# Mutating a minibinder against a Bifidobacterium mobilization protein

The target is a mobilization protein from Bifidobacterium.

Target sequence: METITSTMEQVNQMLLTSLQRLEDSGNRQSEASRKVILFGYKAFEENVEQTASRHETQLRKMHDEQRYVNDRLLRLQSKQNSGLDSLAHDVTRHLDEALVSLDRQASEQIRRMSNRLG

Starting binder: SEEEKKELEKLAEKAAKKALKYAKIASDATDEYVENPDDDNEELLEEIQSGIAGAISFLGITSSLVVAINQ

Structure prediction before any mutation:
Amino acid sequence: METITSTMEQVNQMLLTSLQRLEDSGNRQSEASRKVILFGYKAFEENVEQTASRHETQLRKMHDEQRYVNDRLLRLQSKQNSGLDSLAHDVTRHLDEALVSLDRQASEQIRRMSNRLG
Amino acid sequence: SEEEKKELEKLAEKAAKKALKYAKIASDATDEYVENPDDDNEELLEEIQSGIAGAISFLGITSSLVVAINQ
Repeated sequence: METITSTMEQVNQMLLTSLQRLEDSGNRQSEASRKVILFGYKAFEENVEQTASRHETQLRKMHDEQRYVNDRLLRLQSKQNSGLDSLAHDVTRHLDEALVSLDRQASEQIRRMSNRLG
Repeated sequence: SEEEKKELEKLAEKAAKKALKYAKIASDATDEYVENPDDDNEELLEEIQSGIAGAISFLGITSSLVVAINQ
């Protein structure tokens, strides 16, 4: 638990540092760079919907997977002990597969953007 | 059960590590963008934005898993 919390704090700090460096570099104040800076700061203050306008499909998939996990947790709470380990394994496996799929989709989107711009 | 909590904790660790992966992508792209005087590098800006979005998405999943673990 503390390792998870420490990692989340590290992620927040890295993102804030990146945004601060973009803002401080100031000499490249293009419309595109200002959009990225604004996007990043709003991501810390608003829900995920606004911060992921360009990644809406990936975010929707993560929301769907979160709902699936919640539904499976409710089923585990209502089931007898004999099936509990199997359901817990299925939920964790499904979410692990969803994390891999989302990672692949995000990486592919970055690659597709590079090809179109380049 | 304790076995269920342990499995969810492992998954939360995986999600947190993926959030960190995307934060590092954003950080590395930011370094390259800041250190390159070449303007109009929109590819790096898109990479920064995508890295930030990925990091926040996996942070959201991690937070949801932590809530589930503590129930």

Every structure and change in binding here is a computer prediction, not a measurement.

## L11F, A19I and D39E

In the binder's first helix, Leu11 rests against target Asp96 and Ala19 against target Val11, while the binder's loop residue Asp39 has no regular partner. There is reason to expect that mutating all three makes binding far weaker.

The variant cannot be placed reliably on the target. Larger side chains at 11 and 19 may crowd the interface, but no mutation can be singled out. The starting design remains the incumbent, the best design so far.

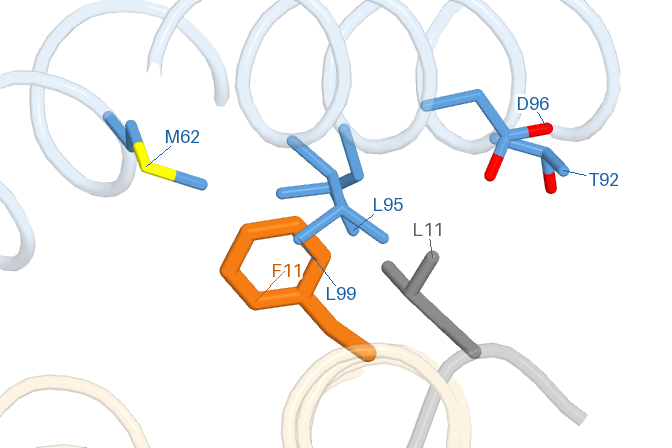
L11F near target Leu95, Asp96 and Leu99, with the old side chain in gray, the new one in orange and target residues in blue. Here and below, any dashes link polar atoms that lie close in one sampled model; only those that persist from model to model count as bonds in the text.

## S1F, K21N and V34Q

Binder Val34 lies against target Arg21 and Ser25, whereas binder Ser1 and Lys21 make no lasting contact. The variant is predicted to bind less tightly than the incumbent.

Gln34 hydrogen-bonds to the side chain and backbone of target Arg21 but leaves Ser25, and Phe1 only grazes target Leu84. Binder Glu9 also loses its hydrogen bond to the backbone of target Met1. The new polar contacts may not repay these losses.

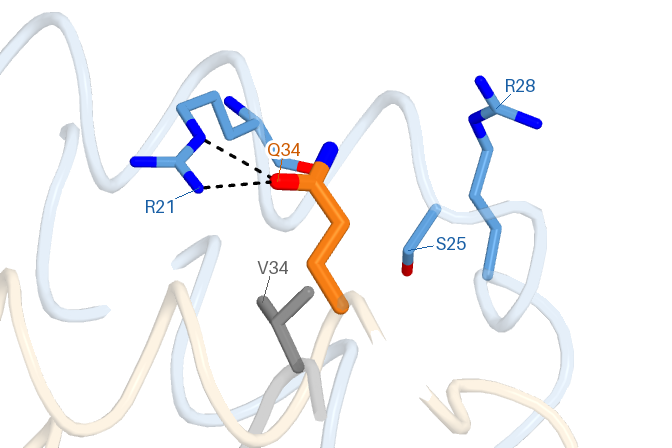
V34Q beside target Arg21, Ser25 and Arg28.

## A19S, S50N and I61V

Binder Ala19 meets target Val11, Ser50 brushes target Ile110 and Met113, and Ile61 leans on target Leu99. Relative to the incumbent, these mutations give a roughly equivalent binder in the prediction, and they are not kept.

The binder shifts, Ser19 scarcely reaches target Val11, and neither Asn50 nor Val61 finds a consistent partner. The contacts do not explain why this costs so little.

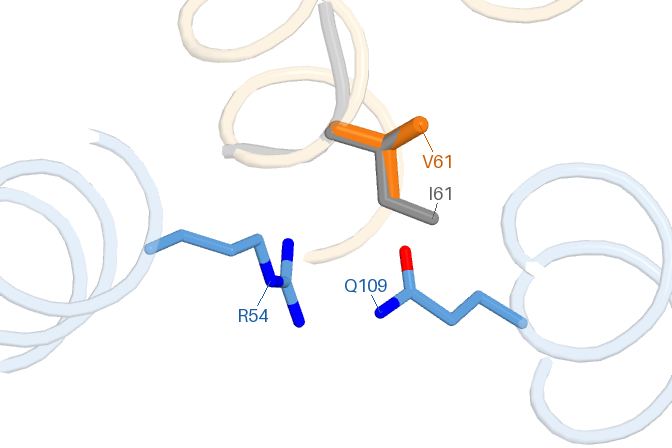
I61V with target Arg54 and Gln109, the old binder overlaid on the new pose.

## S63N

Ser63, in the binder's second helix, makes glancing contact with target Met8. There is reason to expect that S63N leaves binding about as strong as before.

Asn63 skims the same methionine, so one small polar residue seems to stand in for another. Binder Glu9 loses its bond to target Met1, and Val34 its contact with target Ser25, at no apparent cost. The incumbent stays.

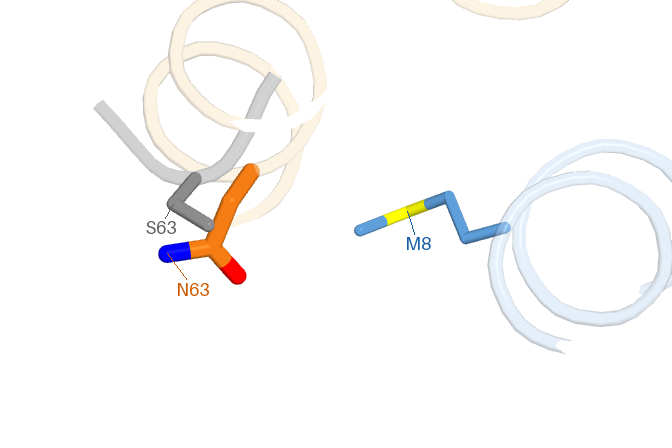
S63N next to target Met8.

## S64E

Binder Ser64 has no consistent contact with the target. The complex with the S64E variant is predicted to be tighter than the incumbent's.

The binder repositions, and Glu64 settles against target Arg54. A longer, negatively charged side chain plausibly suits this positive neighbor, although no salt bridge appears. S64E is carried forward.

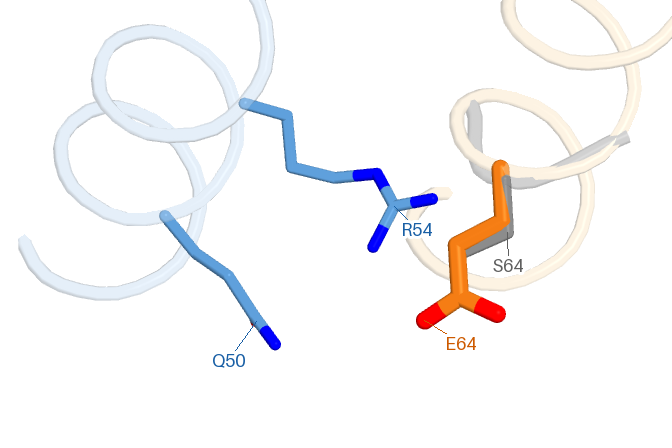
S64E with target Gln50 and Arg54, the old binder overlaid on the new pose.

## Q49E

Binder Gln49 sits against target Val36 and Phe39. Relative to the new incumbent, Q49E is predicted to make an essentially equivalent binder.

Glu49 keeps both contacts, probably because glutamate and glutamine have nearly the same shape. The pose moves, bringing binder Val67 against target His55, but the mutation is not adopted.

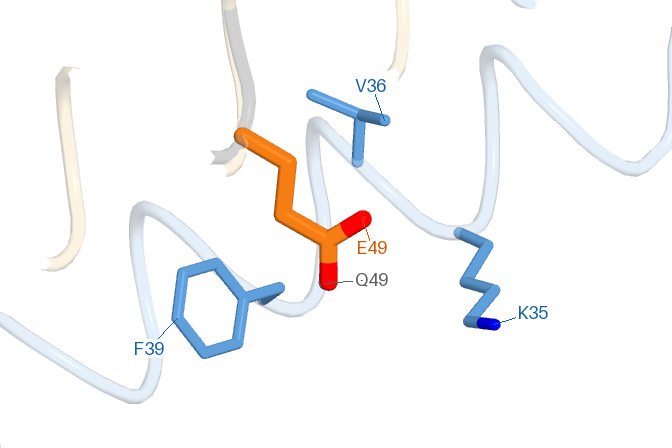
Q49E with target Lys35, Val36 and Phe39, the old binder overlaid on the new pose.

## A23M, T30Q and I52V

Binder Ala23 nestles among target Val11, Met14 and Leu15. Thr30 meets target Ser18 and Leu22, and Ile52 meets target Leu19, Phe39 and Gly40. Together, the three mutations are expected to weaken binding greatly.

No dependable arrangement of the complex emerges. Methionine and glutamine may be too long for these snug sites, while valine offers less hydrophobic surface than isoleucine. Their effects cannot be separated, and all are dropped.

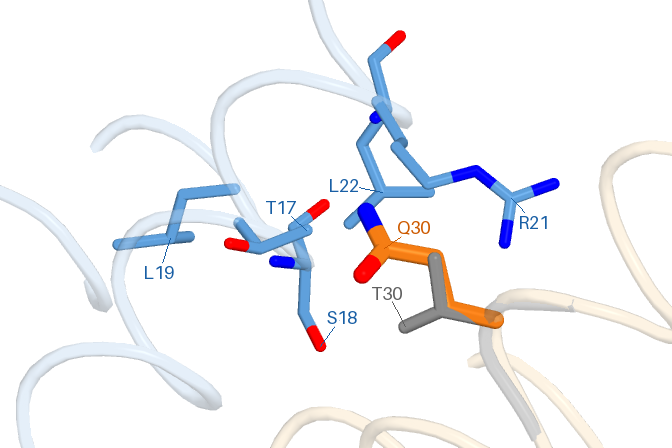
T30Q near target Ser18, Arg21 and Leu22, the variant overlaid on the earlier design's pose.

## S63N on the S64E background

Binder Ser63 now lightly touches target Thr51 as well as Met8. The S63N variant is predicted to bind about as tightly as the incumbent.

The binder shifts and Asn63 hydrogen-bonds to target Thr51. Such a bond may gain little, since both partners must give up bonds to water to form it. Serine stays.

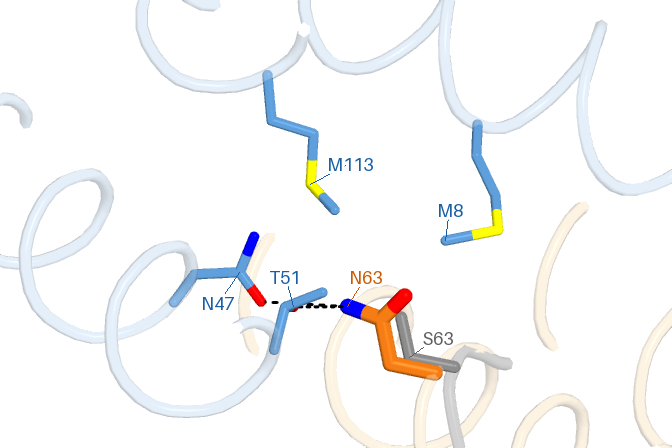
S63N among target Met8, Asn47, Thr51 and Met113.

## V67D

Binder Val67 sits just within reach of target Arg54 and His55. Relative to the incumbent, V67D makes a better binder in the prediction.

Asp67 forms a salt bridge with target Arg54 and a hydrogen bond with His55, and binder Ser63 gains its own hydrogen bond to that arginine. A carboxylate likely complements this basic, polar patch in a way valine cannot. V67D joins S64E in the incumbent.

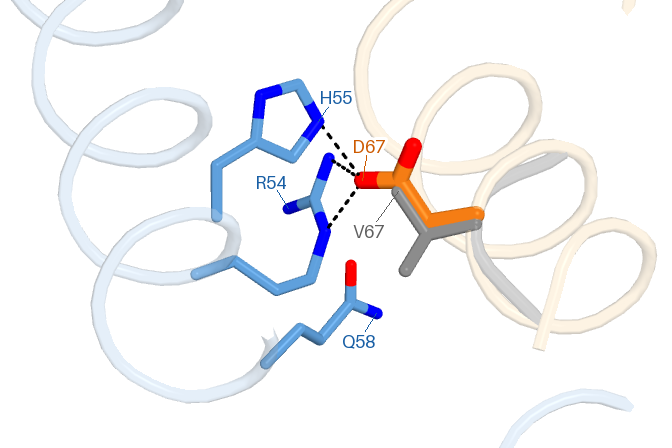
V67D with target Arg54, His55 and Gln58, the old binder overlaid on the new pose.

## S63N on the S64E and V67D background

This time, binder Ser63 starts out hydrogen-bonded to target Arg54. There is reason to expect that S63N makes binding weaker.

Asn63 again bonds to target Thr51 in a shifted pose, giving up the arginine. That would explain why the same mutation is harmless on the earlier backgrounds, where serine has no such bond to lose. The incumbent stands.

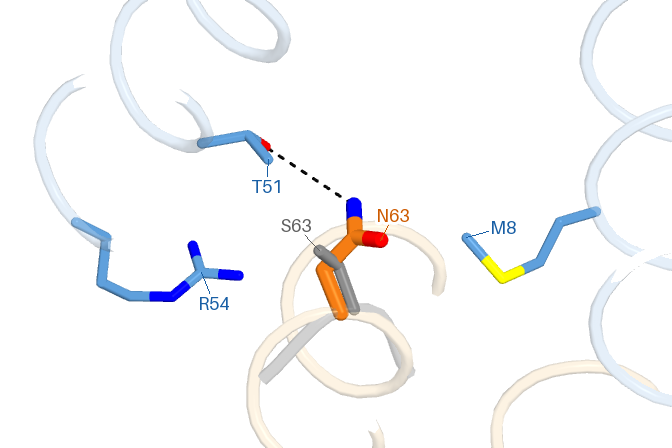
S63N with target Met8, Thr51 and Arg54, the old binder overlaid on the new pose.

## Q49E on the S64E and V67D background

Binder Gln49 still rests on target Val36 and Phe39. The modelled complex with the Q49E variant is less tight than the incumbent's.

Glu49 adds target Leu117 as the binder moves, and binder Lys14 gains a salt bridge to target Asp96. However, binder Ile56 leaves target Leu15 and Phe44, and Ser63 loses its bond to target Arg54. These losses probably outweigh the gains, and the variant is set aside.

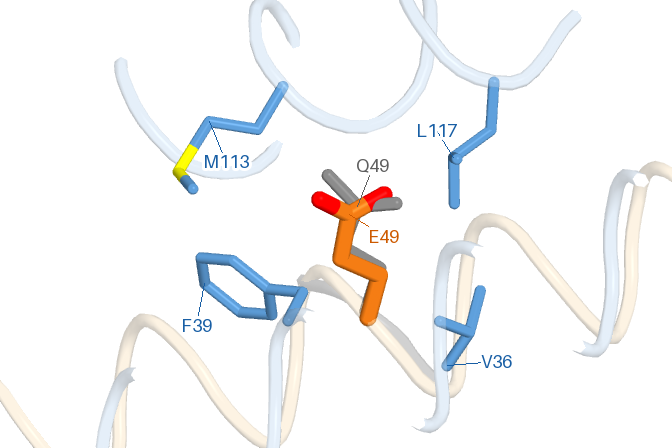
Q49E with target Val36, Phe39 and Leu117, the old binder overlaid on the new pose.

## E9I

Binder Glu9 only skims target Met1 and Ile4. Relative to the incumbent, E9I is predicted to make a comparable binder.

Ile9 just brushes target Ile4, seemingly too far out to bury much hydrophobic surface. The incumbent is unchanged.

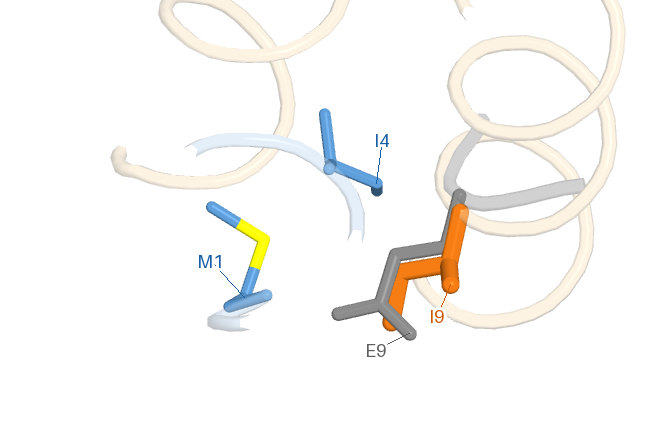
E9I beside target Met1 and Ile4.

## E9I, E42L and Q49E

Binder Glu9 grazes target Met1 and Ile4, binder Glu42 has no regular partner, and Gln49 lies on target Val36 and Phe39. There is reason to expect that this combination makes binding stronger.

Ile9 brushes target Ile4, Leu42 brushes target Ala32, and Glu49 keeps the glutamine's partners. The clearer change is in the binder's loop, where Pro37 now rests on target Gly26 and Asn27 and hydrogen-bonds to Asn27 through its backbone.

That closer fit may explain the gain. E42L is never tried alone, so the credit belongs to the group, and all three mutations enter the incumbent.

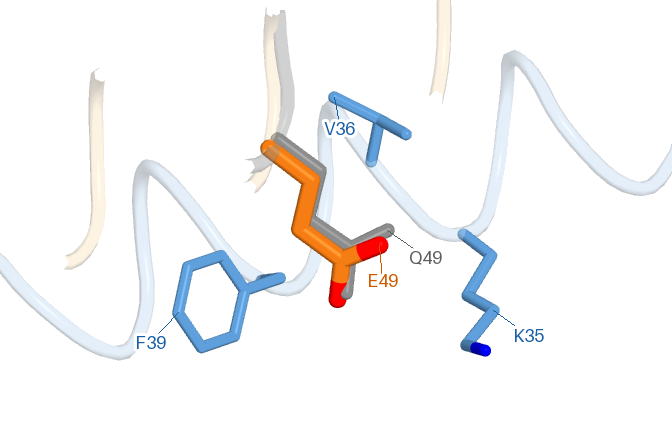
Q49E beside target Lys35, Val36 and Phe39.

## D40N

Asp40, in the binder's loop, hydrogen-bonds to target Ser30. The D40N variant is predicted to bind far less tightly than the incumbent.

Asn40 loses hold of the target, and binder Pro37 parts from target Gly26 and Asn27. Asparagine matches aspartate in size but is uncharged and a weaker hydrogen-bond acceptor, which suggests that the carboxylate anchors the whole loop. Aspartate stays.

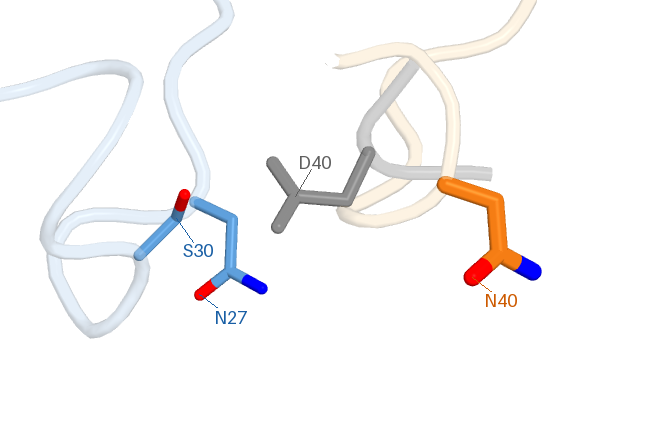
D40N near target Asn27 and Ser30.

## A12F, D31Q and A68N

Binder Ala12 touches target Ile4, Asp31 forms a salt bridge with target Arg21, and binder Ala68 has no lasting contact. Relative to the incumbent, these mutations are predicted to make a much poorer binder.

Phe12 still meets target Ile4, but Gln31 only grazes target Arg21, as Asn68 does target Gln58. The binder shifts, its Ala16 leaves target Thr7, and its Pro37 loses part of its hold. Added bulk and the missing salt bridge could both contribute. None of the mutations is kept.

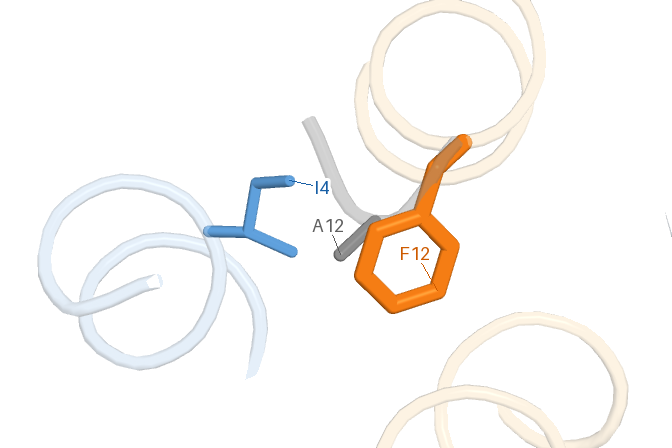
A12F next to target Ile4.

## S63E

Binder Ser63 still hydrogen-bonds to target Arg54. There is reason to expect that S63E weakens binding.

Despite its charge, Glu63 bonds to target Asn47 and Thr51 instead of the arginine. Binder Val34 and Pro37 also lose packing around target Ser25 to Asn27. As with asparagine, the longer side chain seems to trade a useful partner for less useful ones, so serine remains.

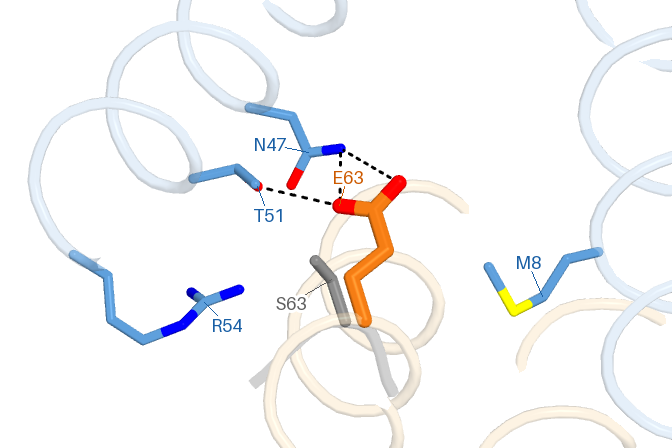
S63E among target Met8, Asn47, Thr51 and Arg54.

## L45F

Binder Leu45 fits against target Ala32, Ser33 and Val36. The complex with the L45F variant is predicted to be much weaker than the incumbent's.

Phe45 keeps those neighbors, and binder Asp39 reaches target Ser30. But Val34 leaves target Ser25, and binder Pro37 loses its contact with target Gly26 and its bond to Asn27. The larger ring may wedge the nearby loops apart. Leucine is retained.

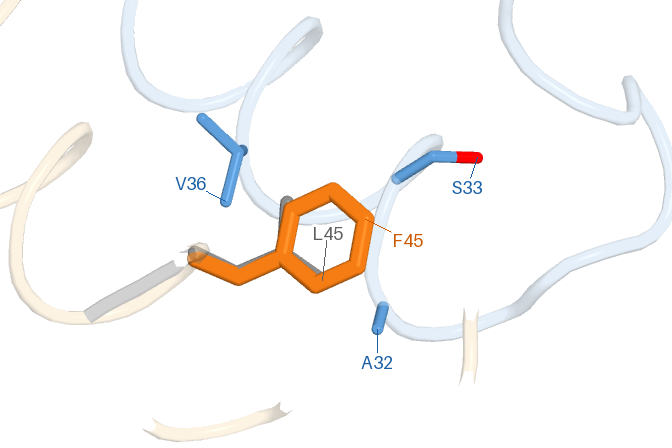
L45F with target Ala32, Ser33 and Val36, the old binder overlaid on the new pose.

## What this target wants from a binder

The best design overall carries E9I, E42L, Q49E, S64E and V67D, and is predicted to bind far better than the starting design.

Final binder: SEEEKKELIKLAEKAAKKALKYAKIASDATDEYVENPDDDNLELLEEIESGIAGAISFLGITSELVDAINQ

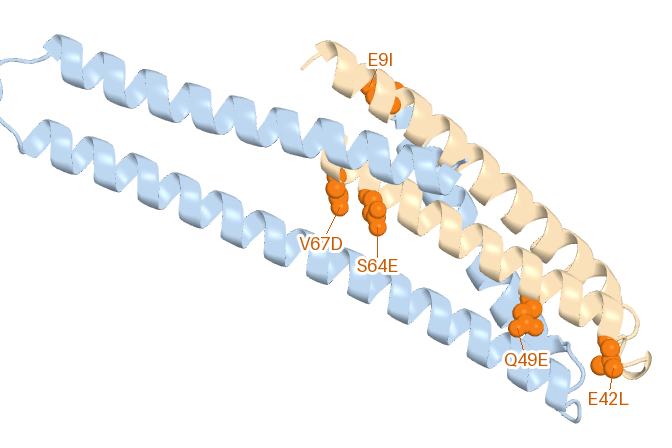
The final complex, with the target in pale blue, the binder in pale orange and side chains that differ from the start as orange spheres.

The predictions favor a close-fitting, largely hydrophobic face. On the binder's first helix, alanines at 12, 16, 19 and 23, along with Leu20 and Thr30, follow the target helix from Ile4 to Leu22. On the second, Leu45, Ile48, Ile52, Ile56 and Leu59 cover a surface that includes target Met8, Leu15, Val36 and Phe39.

Around that face, they favor well-placed acidic residues: Asp31 for target Arg21, Asp40 for target Ser30, and Glu64 and Asp67 for the target's Arg54 and His55 patch. Once binder Ser63 bonds to that arginine, serine is preferred over asparagine or glutamate. Ile9, Leu42 and Glu49 are supported only as a set.

The predictions argue against an aromatic ring at binder position 45 and against neutralizing Asp40, both of which disturb Pro37's hold on the target loop. They also suggest caution about enlarging binder positions 12, 19, 23 and 30 or removing the charge at 31, though that evidence comes from combined mutations. Above all, they favor new contacts that leave the existing fit intact.